The binding site on Protein S100-A10 poses a problem of mixed chemistry. Its largely helical surface sets aliphatic and aromatic side chains among charged and hydrogen-bonding groups, so a binder has to cover nonpolar patches without leaving buried polar groups unpaired. The binder here is a helical minibinder of 92 residues. All target–binder complexes are models, and the outcomes drawn from them are predictions rather than measurements.

Target sequence: MPSQMEHAMETMMFTFHKFAGDKGFLTKDDLRVLMEKEFPGFLENQKDPLALDKIMKDLDQCRDGKVGFQSFFSLIAGLTIACNDYFVVHMKQKGKK

Starting binder sequence: SMSEALIIVLIAAGLVRLYMKLRAKGYGREERRRILKDFVDMKLDEYLPPDASEEEKEKYRKKLDKLLKIIEKLLDEYGDKLDEEFRQLEDN

In the starting model, binder helices 1 and 3 supply most of the interface. Each step makes one or two replacements in the parent, meaning the best design so far, and is judged against it.

## Step 1: L74A

L74A is neutral in silico, and the parent is retained. Binder L74, in helix 3, only grazes target M5, and alanine keeps no stable contact. Elsewhere, binder K81 gains a salt bridge to target E6, while binder R17 loses contact with target Q61. The leucine appears to contribute little in this parent.

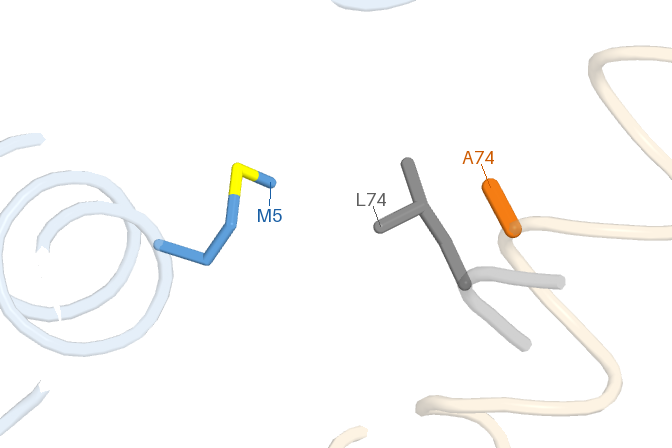
Binder L74A near target M5, with the old side chain in gray, the new one in orange and target residues in blue. Dashes in these pictures mark polar contacts in a single prediction; some don't hold up in repeat predictions, and the text doesn't count them.

## Step 2: L10F and F86W

Together, L10F and F86W underperform in silico and are dropped. In the parent, L10 in helix 1 lies against target K54, I55 and D58, and F86 in helix 3 meets target F69. The variant cannot be placed reliably on the target. Both replacements add bulk, so crowding is plausible, but neither can be blamed individually.

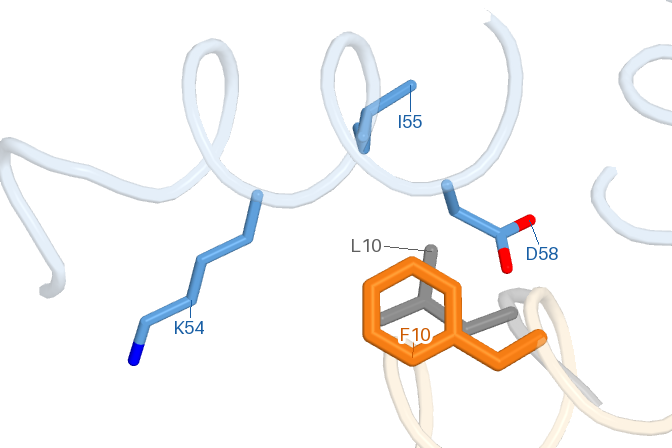
Binder L10F with target K54, I55 and D58.

## Step 3: E85I

E85I is computed to be favorable and is carried forward. The glutamate in binder helix 3 has no persistent partner, whereas isoleucine lightly touches target M9 and M13. Binder L89 also comes to rest on target F69. A nonpolar side chain probably suits this methionine-rich patch better than a carboxylate, which is costly to remove from water.

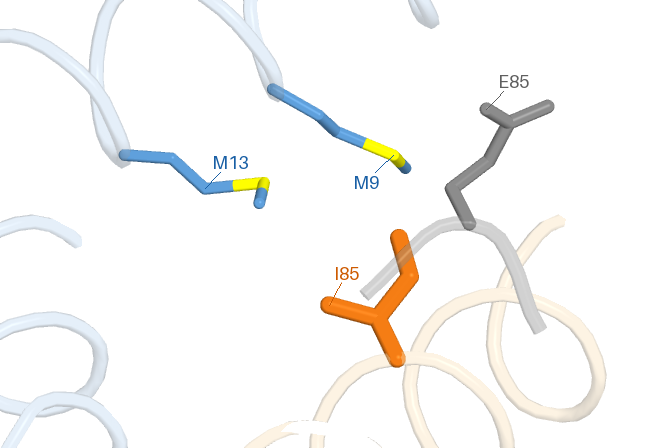
Binder E85I with target M9 and M13, the old binder superimposed on the new pose.

## Step 4: I8L

The I8L variant outperforms the parent in silico and succeeds it. Although binder I8, in helix 1, contacts target I81 and A82 in the starting model, it holds no stable contact in the current parent, and neither does the new leucine. The contacts therefore do not explain the gain. Leucine's greater helix propensity may contribute.

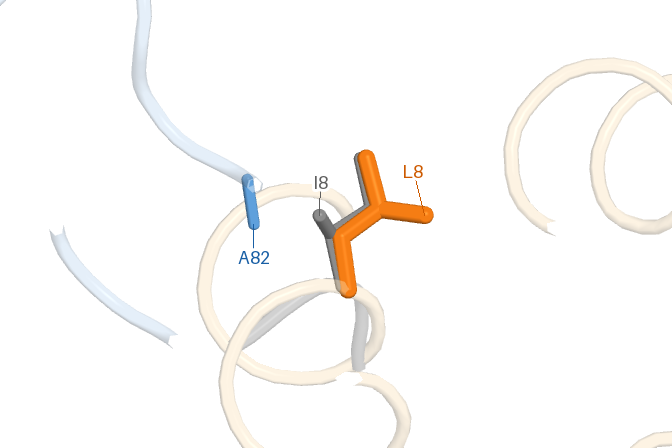
Binder I8L near target A82.

## Step 5: V9Y

V9Y is computed to be strongly unfavorable and is discarded. Binder V9, in helix 1, sits among target F42, G78 and L79, and the tyrosine variant yields no dependable model of the complex. A compact nonpolar residue seems to fit this spot, where a large ring with a polar hydroxyl would probably push the helices apart.

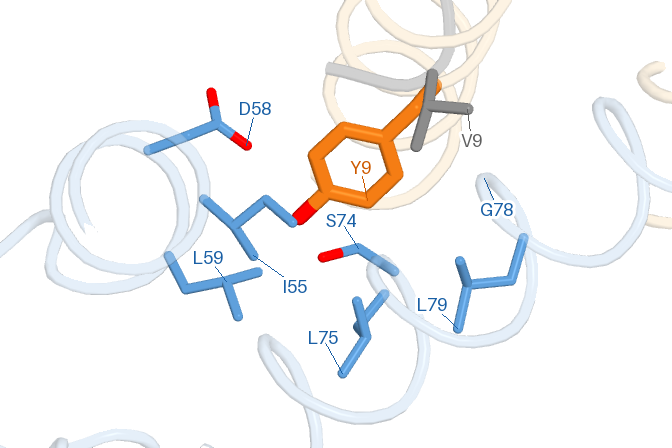
Binder V9Y with surrounding target residues, including I55, L75, G78 and L79.

## Step 6: S3L and K43N

The combination of S3L and K43N underperforms by a wide margin in silico, so the parent stands. Binder S3, in the N-terminal loop, hydrogen-bonds to target Q46, and binder K43, in helix 2, brushes target D58. The variant's placement is uncertain. Leucine cannot form a side-chain hydrogen bond, and asparagine removes a positive charge near an aspartate; either or both could matter.

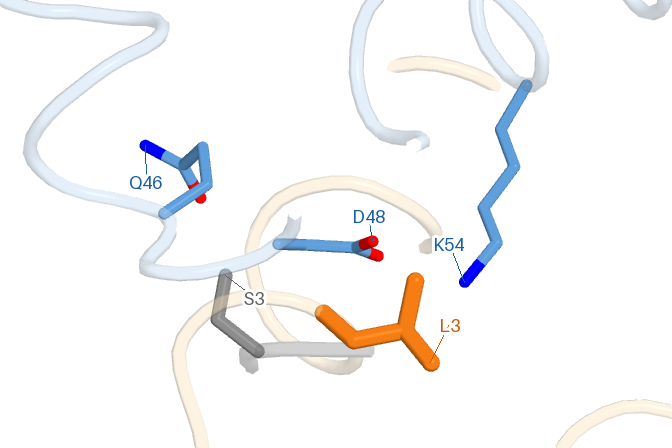
Binder S3L with target Q46, D48 and K54, the variant superimposed on the earlier design's pose.

## Step 7: L10K

L10K is computed to be highly unfavorable and is not kept. The parent's leucine rests against target K54, I55 and D58, while the lysine variant has no reliable binding arrangement. Lysine might in principle pair with target D58, but it would also bring a charge close to target K54 and the nonpolar I55. Hydrophobic coverage seems to be worth more here than a possible ion pair.

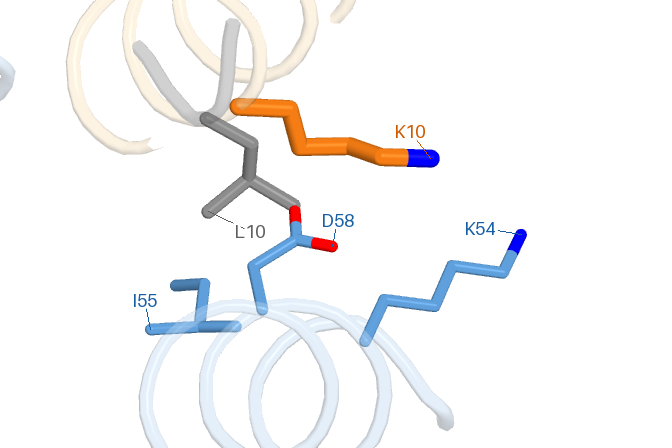
Binder L10K with target K54, I55 and D58.

## Step 8: F86Y

With F86Y, the design underperforms in silico, and phenylalanine stays. Binder F86 nestles against target F69, Q70 and F73, but tyrosine maintains none of these contacts. Along the same helix, binder Y78 loses target M5 and binder L82 loses target M9. The added hydroxyl may be hard to accommodate in this aromatic patch, loosening the neighboring part of helix 3.

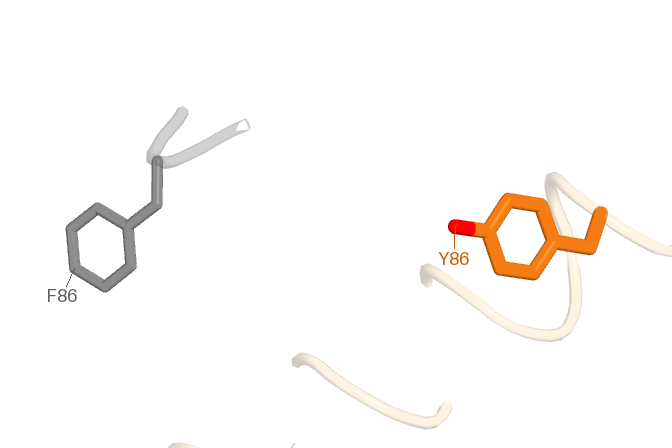
Binder F86Y, with the old binder superimposed on the new pose and no target residue close enough to be drawn.

## Step 9: A13L

A13L underperforms severely in silico and is rejected. Binder A13 presents its methyl group from helix 1 to target S74, and with leucine no trustworthy complex emerges. The two helices probably approach too closely here to admit a larger side chain, even a hydrophobic one.

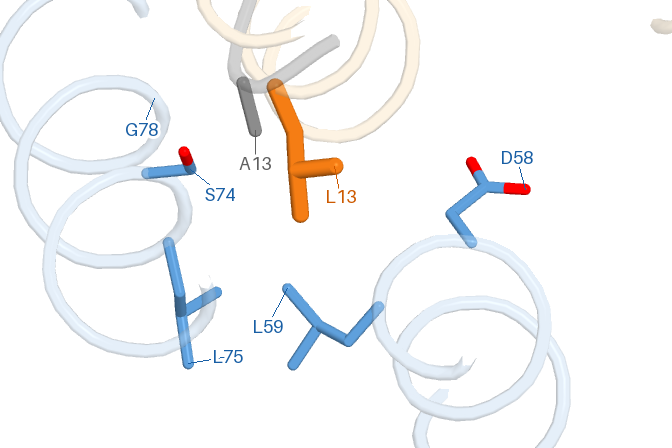
Binder A13L with target D58, L59, S74, L75 and G78.

## Step 10: L75F

The L75F variant far outperforms the parent in silico and takes its place. Binder L75, in helix 3, has no lasting contact in the parent, whereas phenylalanine reaches target F73. Binder L8, M20 and L74 also gain contacts with target A82, Q70 and M5, respectively. The larger ring plausibly fills a gap beside the target's aromatic side chain and helps seat both interface helices.

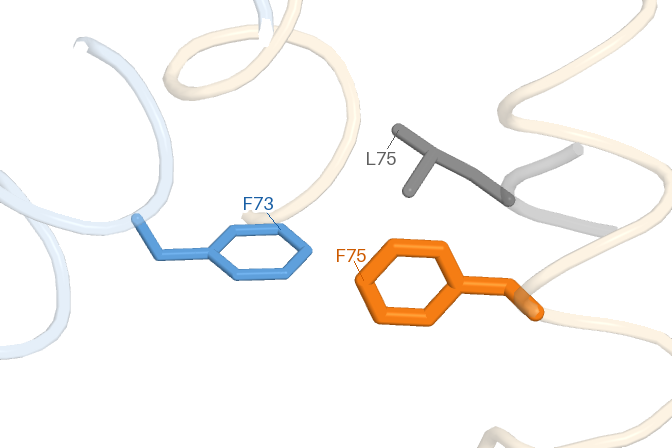
Binder L75F with target F73.

## Step 11: A13N and R17T

A13N with R17T is computed to be very unfavorable, and neither is retained. Binder R17, in helix 1, lies against target D58 and S74, forming a salt bridge with D58 and hydrogen bonds to the D58 backbone and to S74. Threonine keeps only a hydrogen bond to S74. Binder N13 meets target L59 where alanine met S74.

Binder L10 also loses target D58, although binder V9 gains target I55 and binder L74 gains target F73. Loss of the arginine network and added bulk at binder position 13 are both plausible causes, and this step cannot separate them.

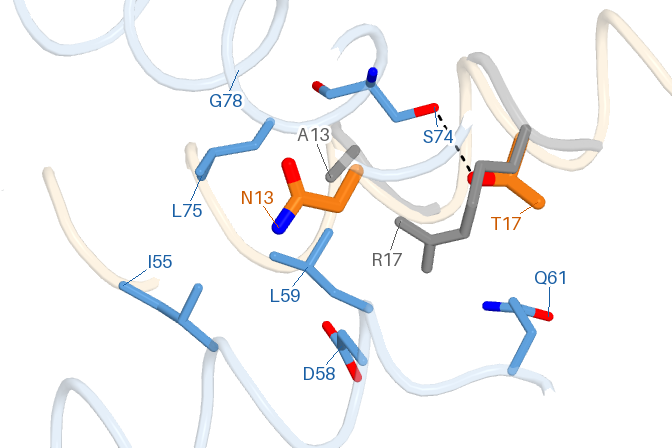
Binder A13N and R17T with nearby target residues, including D58, L59, Q61 and S74.

## Step 12: L10S

L10S underperforms greatly in silico, leaving the parent unchanged. Serine only skims target K54, I55 and D58, which leucine covers. Binder R17 also loses its salt bridge, backbone hydrogen bond and packing with target D58. New interactions do not compensate: binder R17 hydrogen-bonds to target S71, binder K43 pairs with target D58, and binder V9 touches target I55. Taken with the other replacements at this position, this suggests that a medium-sized aliphatic residue fits the surface and helps keep R17 in place.

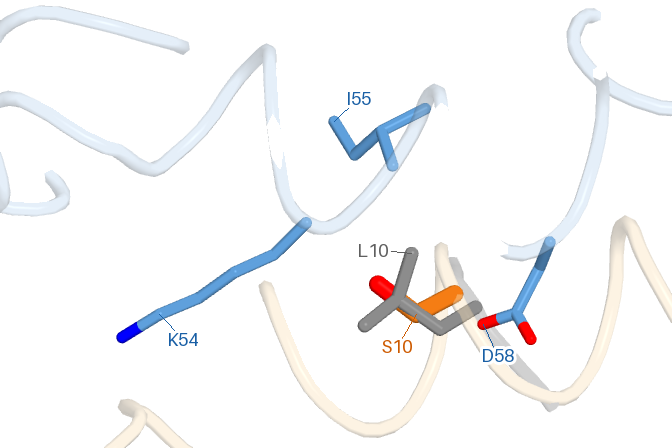
Binder L10S with target K54, I55 and D58.

## Step 13: V16H

V16H is computed to be strongly unfavorable and is set aside. Histidine at this helix 1 position preserves valine's contacts with target F73 and S74 and adds a hydrogen bond to S74. However, binder R17 loses both its hydrogen bond and its packing with that serine, and binder M20 loses target F73. The imidazole may compete with the arginine, so that the new bond comes at the expense of a better arrangement.

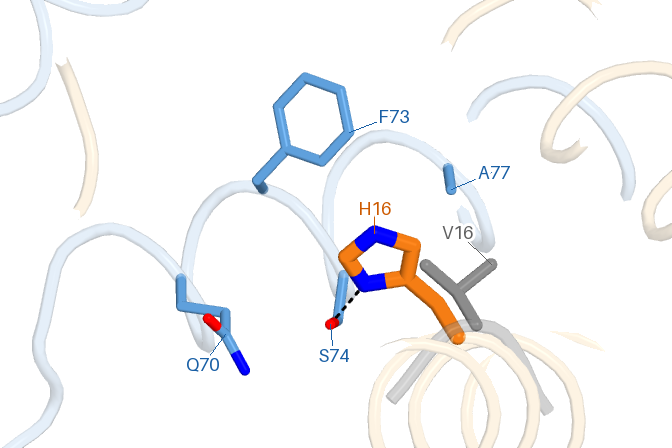
Binder V16H with target Q70, F73, S74 and A77.

## Step 14: A12G and N92H

A12G and N92H jointly outperform the parent in silico, and both are carried forward. In helix 1, binder A12 grazes target G78 and I81, while glycine grazes only G78. At the C terminus, binder N92 lightly touches target K23 and G24, whereas histidine settles against G24. Binder K66, L67 and L74 gain contacts with target I81, A77 and F73, respectively. Glycine may allow a closer approach and histidine may steady the chain end, but neither is tested alone.

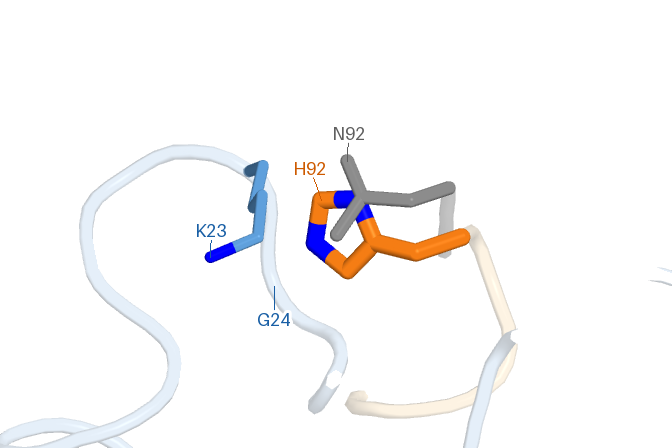
Binder N92H with target K23 and G24.

## Step 15: D91E

D91E is computed to make no appreciable difference and is not adopted. Neither acidic residue holds a contact with the target from the binder's C-terminal loop. An extra methylene with the same charge presumably matters little there.

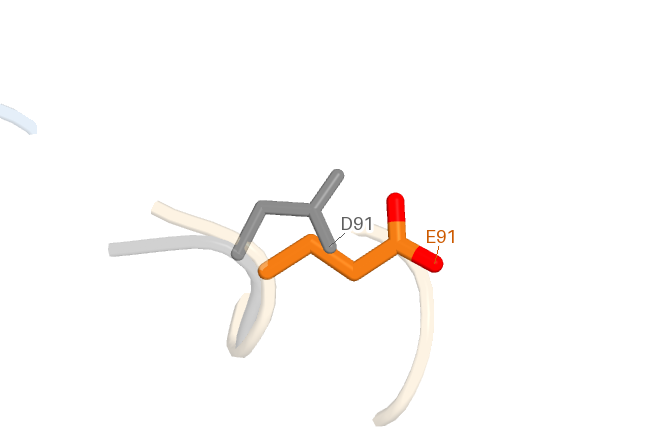
Binder D91E, with no target residue close enough to be drawn.

## Step 16: F75D

The F75D variant underperforms in silico, so the parent is kept. Aspartate gives up the ring's contact with target F73 and finds no other stable partner. Binder L67 loses target A77, binder L74 loses target F73, and binder Y78 loses its hydrogen bond to target S3, while binder V9 gains target G78. As with the earlier comparison to leucine, the result suggests that an aromatic ring here supports helix 3 more widely.

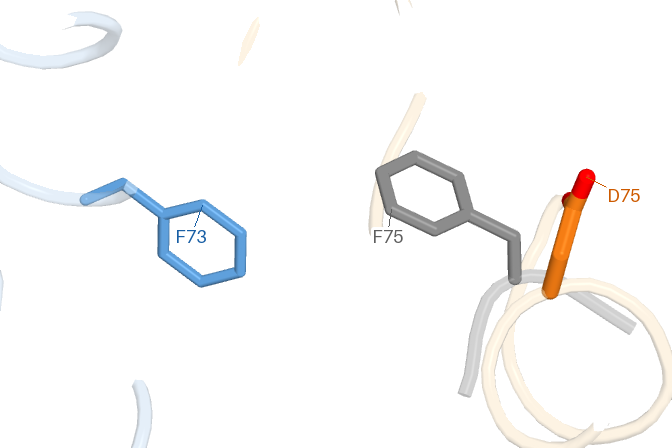
Binder F75D with target F73.

## The final design

The best design overall comes from step 14. It carries I8L, A12G, L75F, E85I and N92H, and far outperforms the starting binder in silico.

Final binder sequence: SMSEALILVLIGAGLVRLYMKLRAKGYGREERRRILKDFVDMKLDEYLPPDASEEEKEKYRKKLDKLLKIIEKLFDEYGDKLDEIFRQLEDH

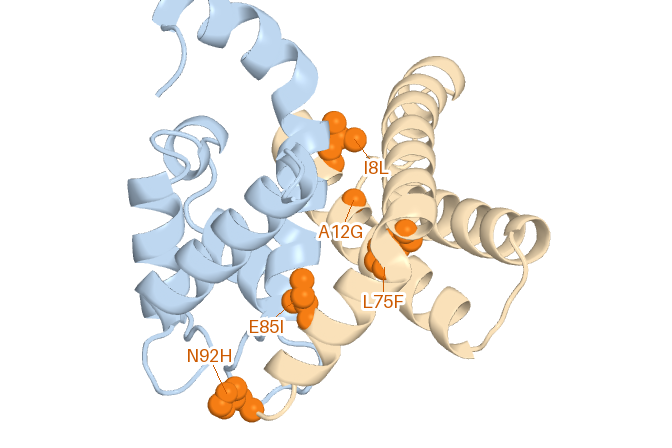
The whole final complex, with the target in pale blue, the binder in pale orange and the side chains that differ from the start as orange spheres.

## What the target wants from a binder

On binder helix 1, the predictions favor closely fitted nonpolar residues: V9 against target F42 and L79, L10 against target K54, I55 and D58, a small A13 against target S74, and V16 against target F73 and S74. Beside them, binder R17 links target D58 and S74, and the variants seen to disrupt this network all fare much worse. Leucine is preferred to isoleucine at binder position 8.

On helix 3, they favor phenylalanine at positions 75 and 86, around target F69 and F73, and a hydrophobic residue at position 85, near target M13. Binder G12 and H92 are supported only as a pair, as is keeping binder S3 and K43.

The predictions argue against bulk at binder positions 9 and 13, lysine or serine at 10, histidine at 16, an acid at 75 and an added hydroxyl at 86. Overall, they favor extending nonpolar contact along helix 3 while preserving the close fit and the arginine network of helix 1.